The target is a DUF86 domain-containing protein from Neisseria meningitidis, and the sequence used here may represent just one domain. Its binding site is mostly helical, with a few loops, and mixes aliphatic and aromatic side chains with polar and charged ones.

Target sequence: MKMQKELSVYLKQILQAAQYIRLYTDKMDYGQFSADTKTVQAVVFNLFLIGENATHILKSYPEFAEETKYLNWIGMRGYCAIGLPMATLK

The starting design is a 93-residue minibinder: MSEEEITEEEYEEFMEEEAKKLGFTDPKMKANYRALYMIHYIGVMAYLPSVDPKAKEYFGDESILLLEAVMKYSPKEDYDIFLEFLEEALEKL

Predicted starting complex, target first:
């Protein structure tokens, strides 16, 4: 019960972040996206959330991650590195 | 000129080769993997307009070309399949 609740929370946060990214980038090409700093920052935040939650799933629920490896948990975990704030990128 | 942009055929071949390397032979798994590439490369491009030119050194020119191809050629249907997989996984809990 408690274990499934925590996994459910991580999955819900990934789903919601992925839905926001789709919403924010819908009907945009690369030029429009790259010029829209507000949208870029919103997407970066959601990618960071995906990576953080995927990291939790890989660490706390490895059997679930293996059973659902078609979701590419390791790839999603990599988004944590992408979420580094621009002000600290030096 | 032609080397400044990845063609749709080159994009499709690259995605097929990458899925094969990971052992994704099922069409549903391939679609999901392609959607994750879309998300990954959107994330790379999220940094480029928000940072100075030095940040591009971390991503490389090849990644930029691929990201442009992902945004141009990835069908939204692949992303919807990824969302459906997440929903299905959540419903099993």
């Amino acid at each position: 019960m408690k274990m499934q609740k925590e996994l459910s929370v991580y999955l819900k946060q990934i789903l919601q972040a992925a839905q926001y990214i789709r919403l924010y980038t819908d009907k945009m090409d690369y030029g429009q996206f790259s010029a829209d700093t507000k949208t870029v920052q919103a997407v970066v935040f959601n990618l960071f959330l995906i990576g953080e939650n995927a990291t939790h799933i890989l660490k706390s629920y490895p059997e679930f991650a293996e059973e659902t490896k078609y979701l590419n948990w390791i790839g999603m975990r990599g988004y944590c590195a992408i979420g580094l704030p621009m002000a600290t990128l030096k | 000129m032609s080397e400044e942009e990845i063609t749709e055929e080159e994009y499709e071949e690259f995605m097929e080769e990458e899925a094969k390397k990971l052992g994704f032979t099922d069409p549903k798994m391939k679609a999901n993997y392609r959607a994750l590439y879309m998300i990954h490369y959107i994330g790379v491009m999220a940094y480029l307009p928000s940072v100075d030119p030095k940040a591009k050194e971390y991503f490389g020119d090849e990644s930029i070309l691929l990201l442009e191809a992902v945004m141009k050629y990835s069908p939204k249907e692949d992303y919807d399949i990824f969302l459906e997989f997440l929903e299905e996984a959540l419903e099993k809990l």

All structures and effects on binding are computed estimates, untested by experiment. Each design is made from, and compared with, the best one so far, called the incumbent.

## Design 1: A89I

A89, in binder helix 4, only grazes target L11 and F64. Would dropping A89I from the panel mean missing a better binder?

No, predicted binding is about the same. Isoleucine reaches target F64, T68 and L71, so there appears to be room for it, but the added packing brings no clear benefit. Alanine stays.

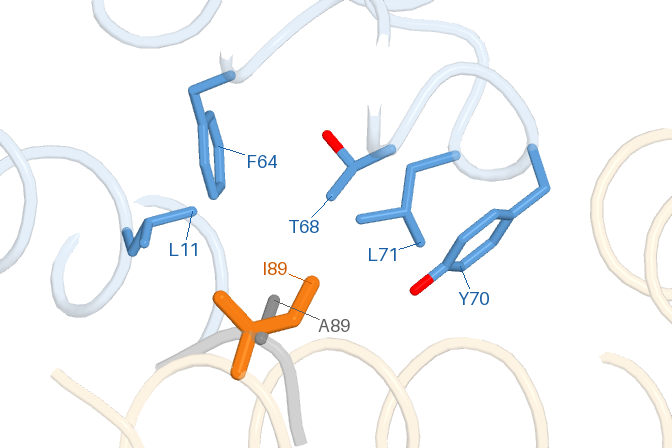
A89I beside target L11, F64, T68 and L71, with the old side chain gray, the new one orange and target residues blue. In every panel, a dashed line is a polar contact in that particular model; only those that persist from model to model count as bonds in the text.

## Design 2: A89S

Does A89S, which makes that same lightly engaged alanine polar, render the binder less effective?

No, it is modelled as about equally effective. Serine hydrogen-bonds to target Y70, while binder H40 and Y47 each lose a hydrogen bond. Position 89 seems tolerant, and the starting design remains the incumbent.

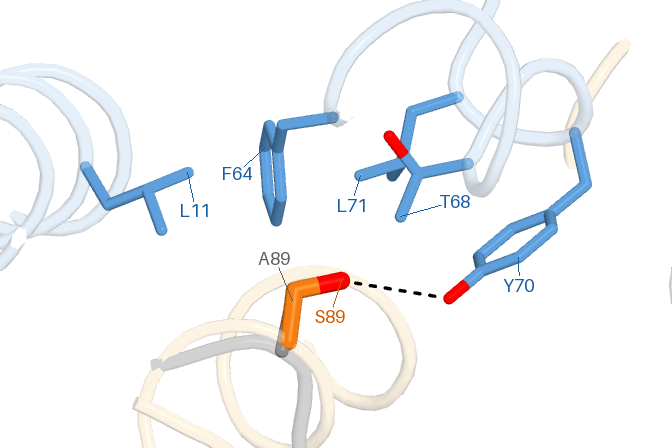
A89S with target F64, T68, Y70 and L71.

## Design 3: F85N and L93A

Binder F85, in helix 4, rests on target Y70, and the terminal L93 contacts target L7, S8, L11 and F64. Are F85N and L93A together favourable or unfavourable for binding?

Favourable, by prediction, and this design becomes the incumbent. Asparagine still meets target Y70, now joined by binder K28, and alanine retains target L7 and F64. Large hydrophobic groups may be unnecessary here, though this comparison cannot divide the credit.

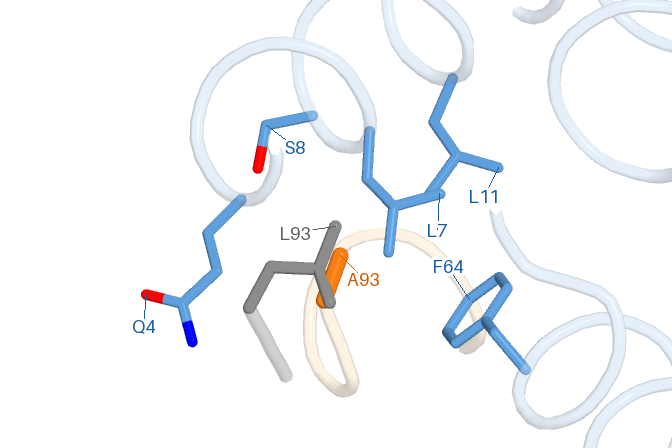
L93A among target L7, S8, L11 and F64.

## Design 4: S50K

S50, in binder helix 2, has no lasting contact with the target. Would leaving out S50K mean missing a better binder?

Yes, it is predicted to bind better and is carried forward. Lysine hydrogen-bonds to target T37 and the backbone of target S34, and lies against target T37 and V40. Its length probably bridges a gap that serine cannot span.

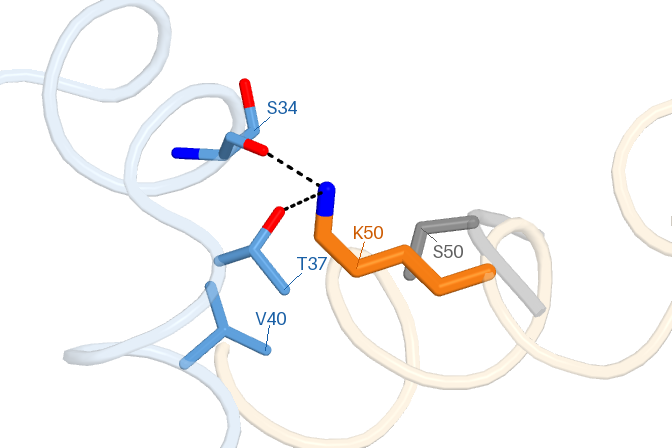
S50K with target S34, T37 and V40.

## Design 5: M45I and A46Y

In binder helix 2, M45 makes no consistent contact, while A46 sits against target F33 and V40. Do M45I and A46Y make the binder less effective?

Yes, computed binding declines, and neither is kept. Isoleucine remains unengaged. Tyrosine hydrogen-bonds to the backbone of target S34, but binder K50 loses target T37 and V40, suggesting that the ring crowds the lysine aside.

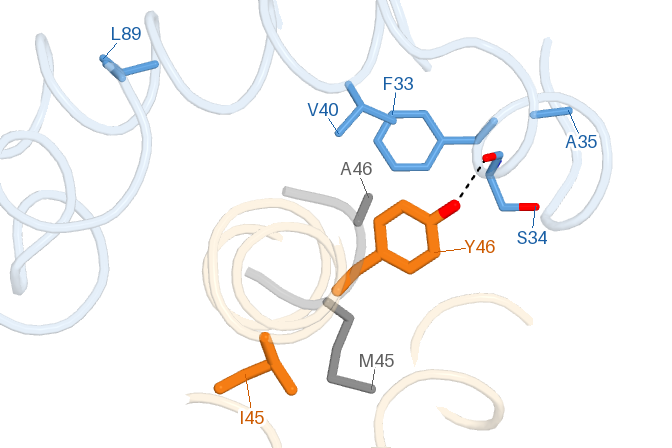
A46Y and M45I with target F33, S34, V40 and L89.

## Design 6: A93L

In the incumbent, A93 touches target L7 and S8. Is restoring leucine with A93L favourable or unfavourable?

Unfavourable in the prediction, so alanine stays. Leucine adds contact with target F64, yet elsewhere binder H40 loses a hydrogen bond and binder K50 leaves target V40. This single substitution supports a small terminal residue, though the local contacts do not explain why.

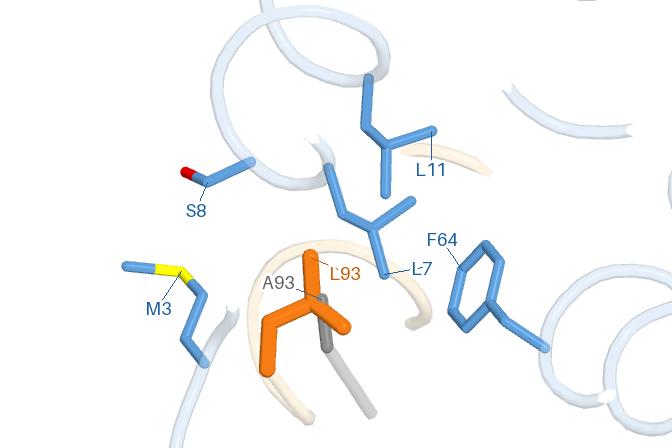
A93L near target L7, S8 and F64.

## Design 7: H40W

H40, in binder helix 2, leans on target Y79 and hydrogen-bonds to its backbone. Would skipping H40W mean overlooking a better binder?

No, predicted binding falls, and it is dropped. Tryptophan contacts target Y79 and L89 but lacks the hydrogen bond. The smaller, more polar histidine ring may be better suited to lying beside the target backbone.

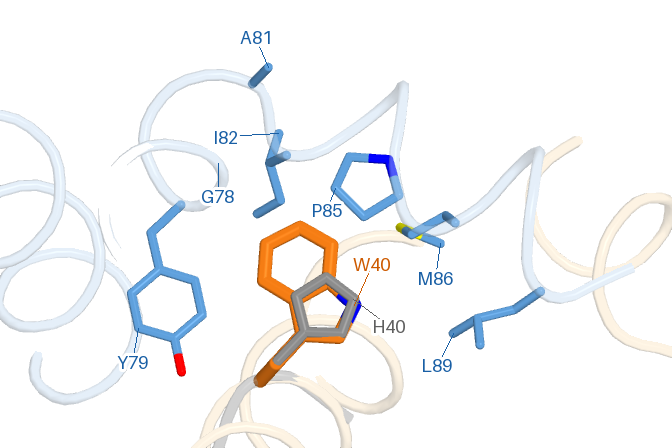
H40W with target Y79, M86 and L89.

## Design 8: L67A

L67, in binder helix 3, lies against target Y30. Does L67A weaken binding?

No, it is expected to strengthen it, and this design becomes the incumbent. Alanine still touches target Y30, which now also contacts binder I42 and hydrogen-bonds to the backbones of binder M45 and A46. Removing bulk probably lets the tyrosine settle against helix 2.

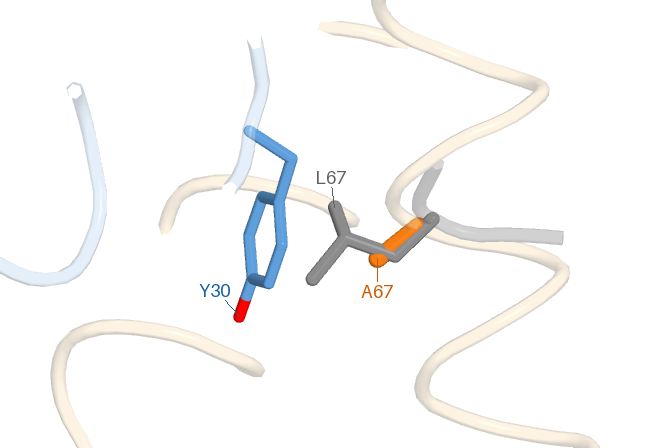
L67A beside target Y30.

## Design 9: V44E and F82I

Binder V44, in helix 2, brushes target I82, while binder F82, in helix 4, contacts target A18 and M76. Is combining V44E and F82I favourable or unfavourable?

Unfavourable as modelled, so both are set aside. Glutamate meets target G83, isoleucine finds no stable contact, and binder N32 loses its hydrogen bond to the backbone of target Y70. Lost aromatic packing, a charge near a hydrophobic loop, or both could be responsible.

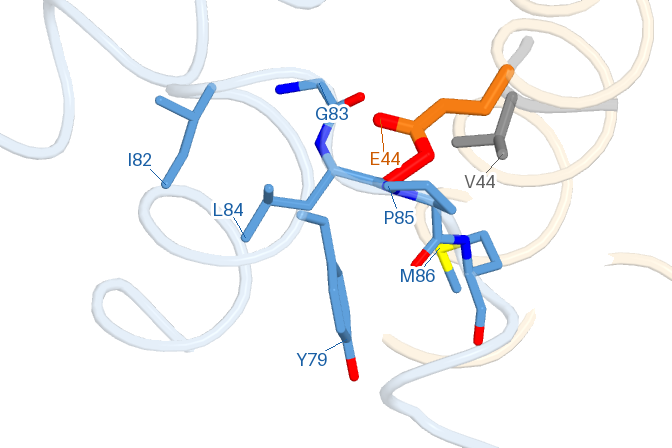
V44E alongside target I82, G83 and P85.

## Design 10: G43D

G43, in binder helix 2, is only just in reach of target F33, V44 and L47. Would omitting G43D sacrifice a better binder?

No, computed binding worsens, and glycine stays. Aspartate presses against target V43, V44 and L47. These hydrophobic neighbours likely strip water from the carboxylate without offering hydrogen bonds in return.

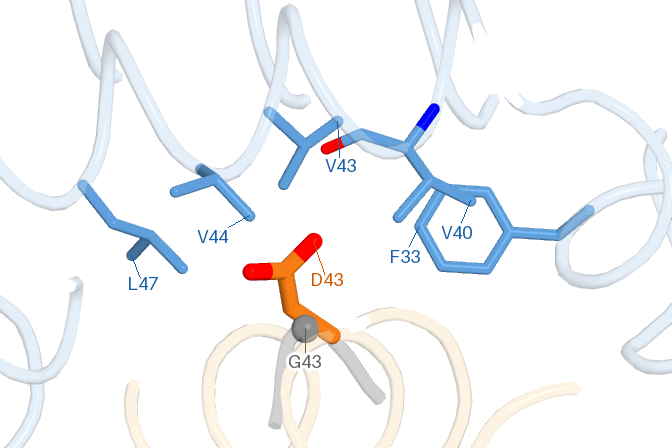
G43D facing target F33, V43, V44 and L47.

## Design 11: L36M and A46W

In binder helix 2, L36 contacts target M76 and Y79, and A46 now nestles among target Y30, F33, S34 and V40. Do L36M and A46W render the binder less effective?

Yes, far less effective by prediction, and the incumbent stands. Methionine trades target Y79 for G75, while tryptophan keeps alanine's neighbours and hydrogen-bonds to target Y30. The binder shifts on the target, and its I42 loses target Y30 and F33. Tryptophan's bulk is a plausible cause, although its effect is not isolated.

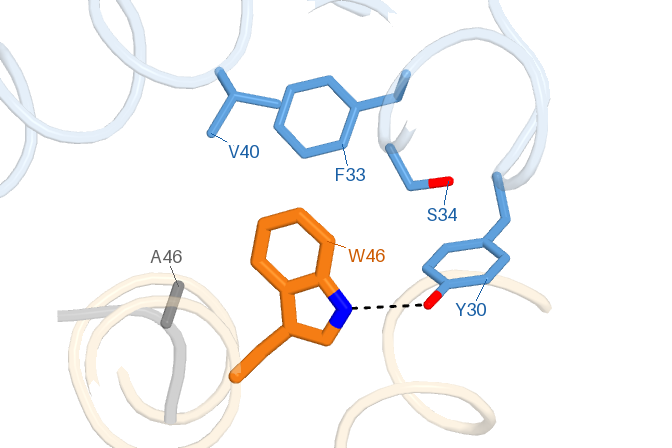
A46W with target Y30, F33, S34 and V40, the old binder superimposed on the new pose.

## Design 12: E18V and M45G

E18, in binder helix 1, skims target K90, while binder M45 now touches target Y30 and hydrogen-bonds to it through the binder backbone. Are E18V and M45G favourable or unfavourable?

The pair is predicted to be unfavourable and is not retained. Valine has no regular partner. Glycine keeps the hydrogen bond but loses the packing, and binder A46 loses its own bond to target Y30. Glycine may loosen the helix, though E18V could also contribute.

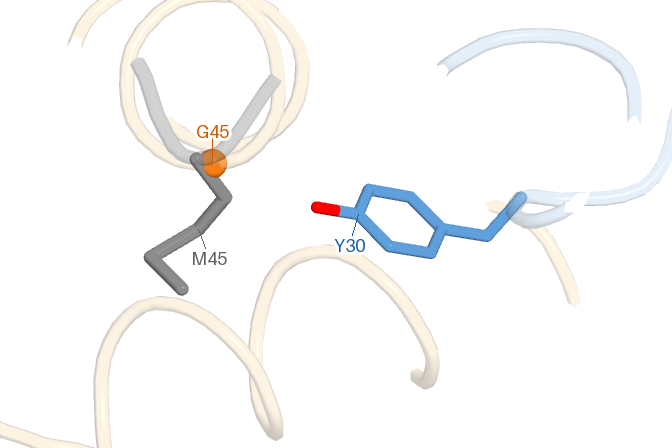
M45G next to target Y30.

## Design 13: Y33E

Y33, in binder helix 2, has no persistent target contact in the incumbent. Would dropping Y33E mean missing a stronger binder?

No, modelled binding is about the same, so tyrosine stays. Glutamate hydrogen-bonds to target N72 and Y79, but those bonds may do little more than replace ones made with water.

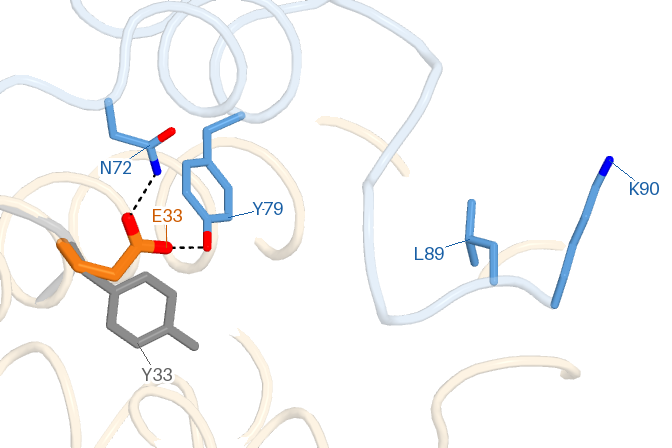
Y33E with target N72 and Y79.

## Design 14: L36Y

Binder L36 rests against target M76 and Y79. Does L36Y make the binder less effective?

No, it is expected to bind about as well, and the incumbent is unchanged. Tyrosine keeps both neighbours and hydrogen-bonds to the backbone of target M76. The preserved packing may matter more than the extra bond.

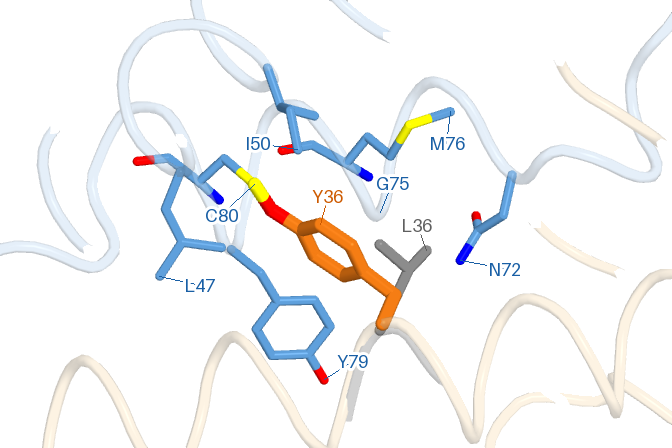
L36Y among target G75, M76 and Y79.

## Design 15: A67I

Binder A67 touches target Y30. Is A67I favourable or unfavourable for binding?

Strongly unfavourable in the prediction, so alanine remains. Isoleucine still meets target Y30, but that tyrosine loses its contact with binder I42 and its hydrogen bond to binder A46. As with leucine here, extra bulk seems to keep the ring from seating against helix 2.

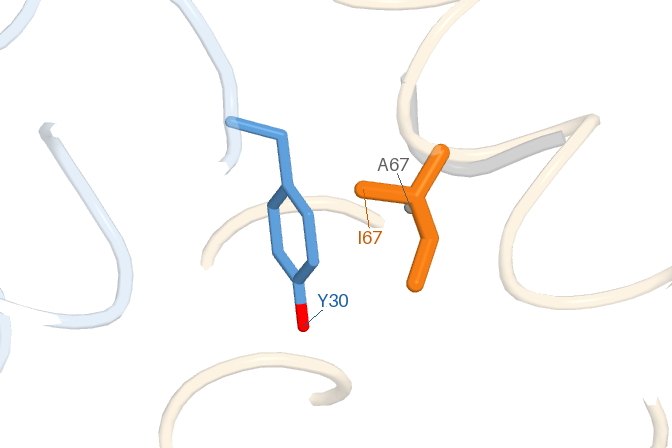
A67I beside target Y30.

## Design 16: Y47R and N85E

Y47, in binder helix 2, covers target V40, V44 and I82, while binder N85 contacts target Y70 and L71. Would leaving out Y47R with N85E mean missing a better binder?

No, predicted binding falls sharply, and both are dropped. Glutamate keeps asparagine's neighbours, but arginine retains only target V44, and binder K50 loses packing against target T37 and V40. A charged chain probably covers this hydrophobic patch poorly, though glutamate may share the blame.

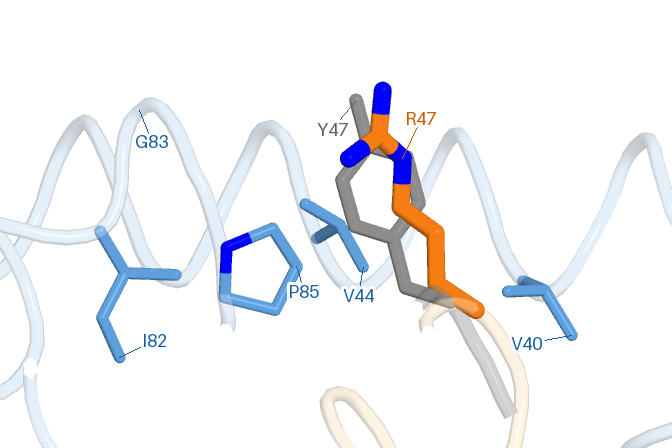
Y47R with target V40, V44 and I82.

## Design 17: E18I and F82W

Binder E18 scarcely reaches target K90, and binder F82 lies on target A18 and M76. Do E18I and F82W weaken binding?

No, computed binding is much the same, and the incumbent holds. Isoleucine makes no lasting contact, while tryptophan keeps both of phenylalanine's partners. Either aromatic ring appears able to fill this space.

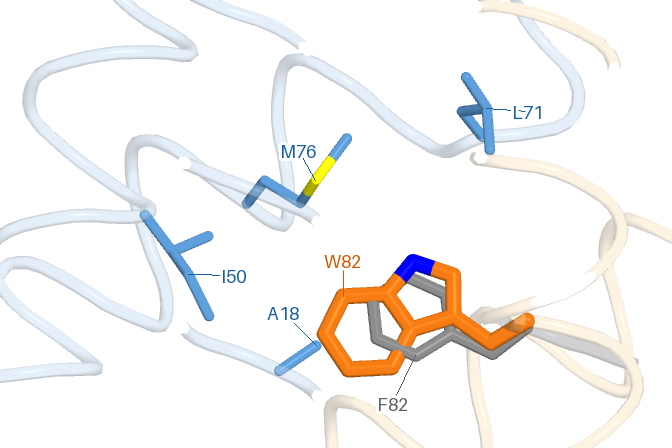
F82W near target A18, L71 and M76.

## Design 18: M71H

M71, in binder helix 3, contacts target T25, M28, D29, Y30 and F33. Is M71H favourable or unfavourable?

Neither, as it looks neutral in the model, and methionine stays. Histidine keeps target D29 and Y30 and hydrogen-bonds to the backbone of target M28, which may offset its narrower packing.

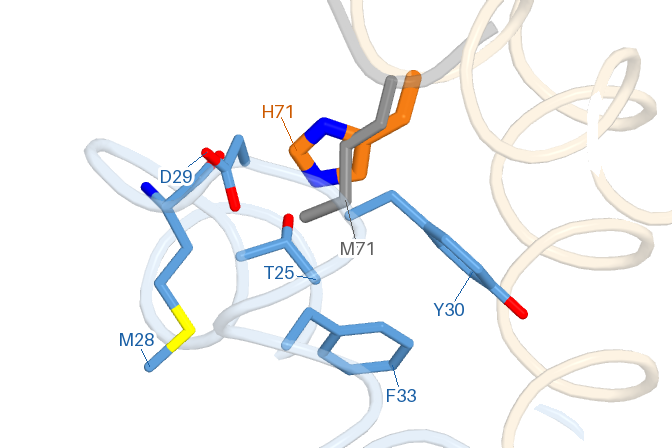
M71H among target T25, M28, D29, Y30 and F33.

## Design 19: A46M

Binder A46 fits among target Y30, F33, S34 and V40, with its backbone hydrogen-bonded to that tyrosine. Would passing over A46M mean missing a better binder?

No, predicted binding is far worse, and alanine is retained. Methionine touches only target Y30 and F33, and the backbone hydrogen bonds from binder positions 45 and 46 disappear. This single substitution points to a cramped site, consistent with the paired designs carrying tyrosine or tryptophan here.

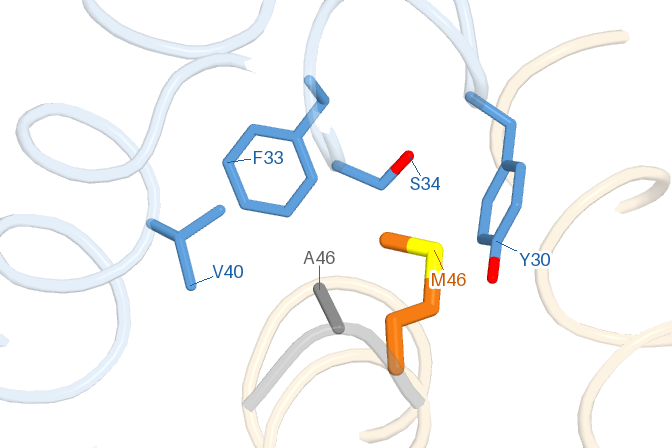
A46M with target Y30, F33, S34 and V40.

## What does this target want from a binder?

The best of the series is design 8, which carries S50K, L67A, F85N and L93A and is predicted to bind far better than the start, with a confidently modelled interface.

Its sequence is: MSEEEITEEEYEEFMEEEAKKLGFTDPKMKANYRALYMIHYIGVMAYLPKVDPKAKEYFGDESILLAEAVMKYSPKEDYDIFLENLEEALEKA

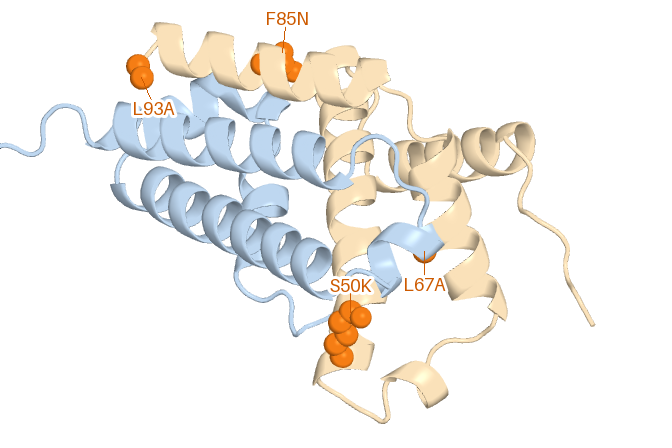
The final complex, with the target pale blue, the binder pale orange and side chains that differ from the start as orange spheres.

Binder helices 2 and 4 carry most of the interface. The predictions favour a substantial side chain such as leucine or tyrosine at binder position 36, histidine over tryptophan at 40, and lysine at 50 to reach target S34 and T37. Paired substitutions also suggest keeping methionine at binder position 45 and aromatic rings at 47 and 82. Binder I39, I42, L86 and L90 supply hydrophobic packing, and binder D80 forms a salt bridge with target R22, though none of these is varied.

Around target Y30, the predictions favour leaving room, with alanine at binder positions 46 and 67. They also prefer alanine to leucine at the binder's end, while its positions 33, 71 and 89 tolerate the alternatives tried. They argue against bulk at binder positions 46 and 67, a carboxylate at 43, and assuming that an added contact or hydrogen bond by itself means better predicted binding.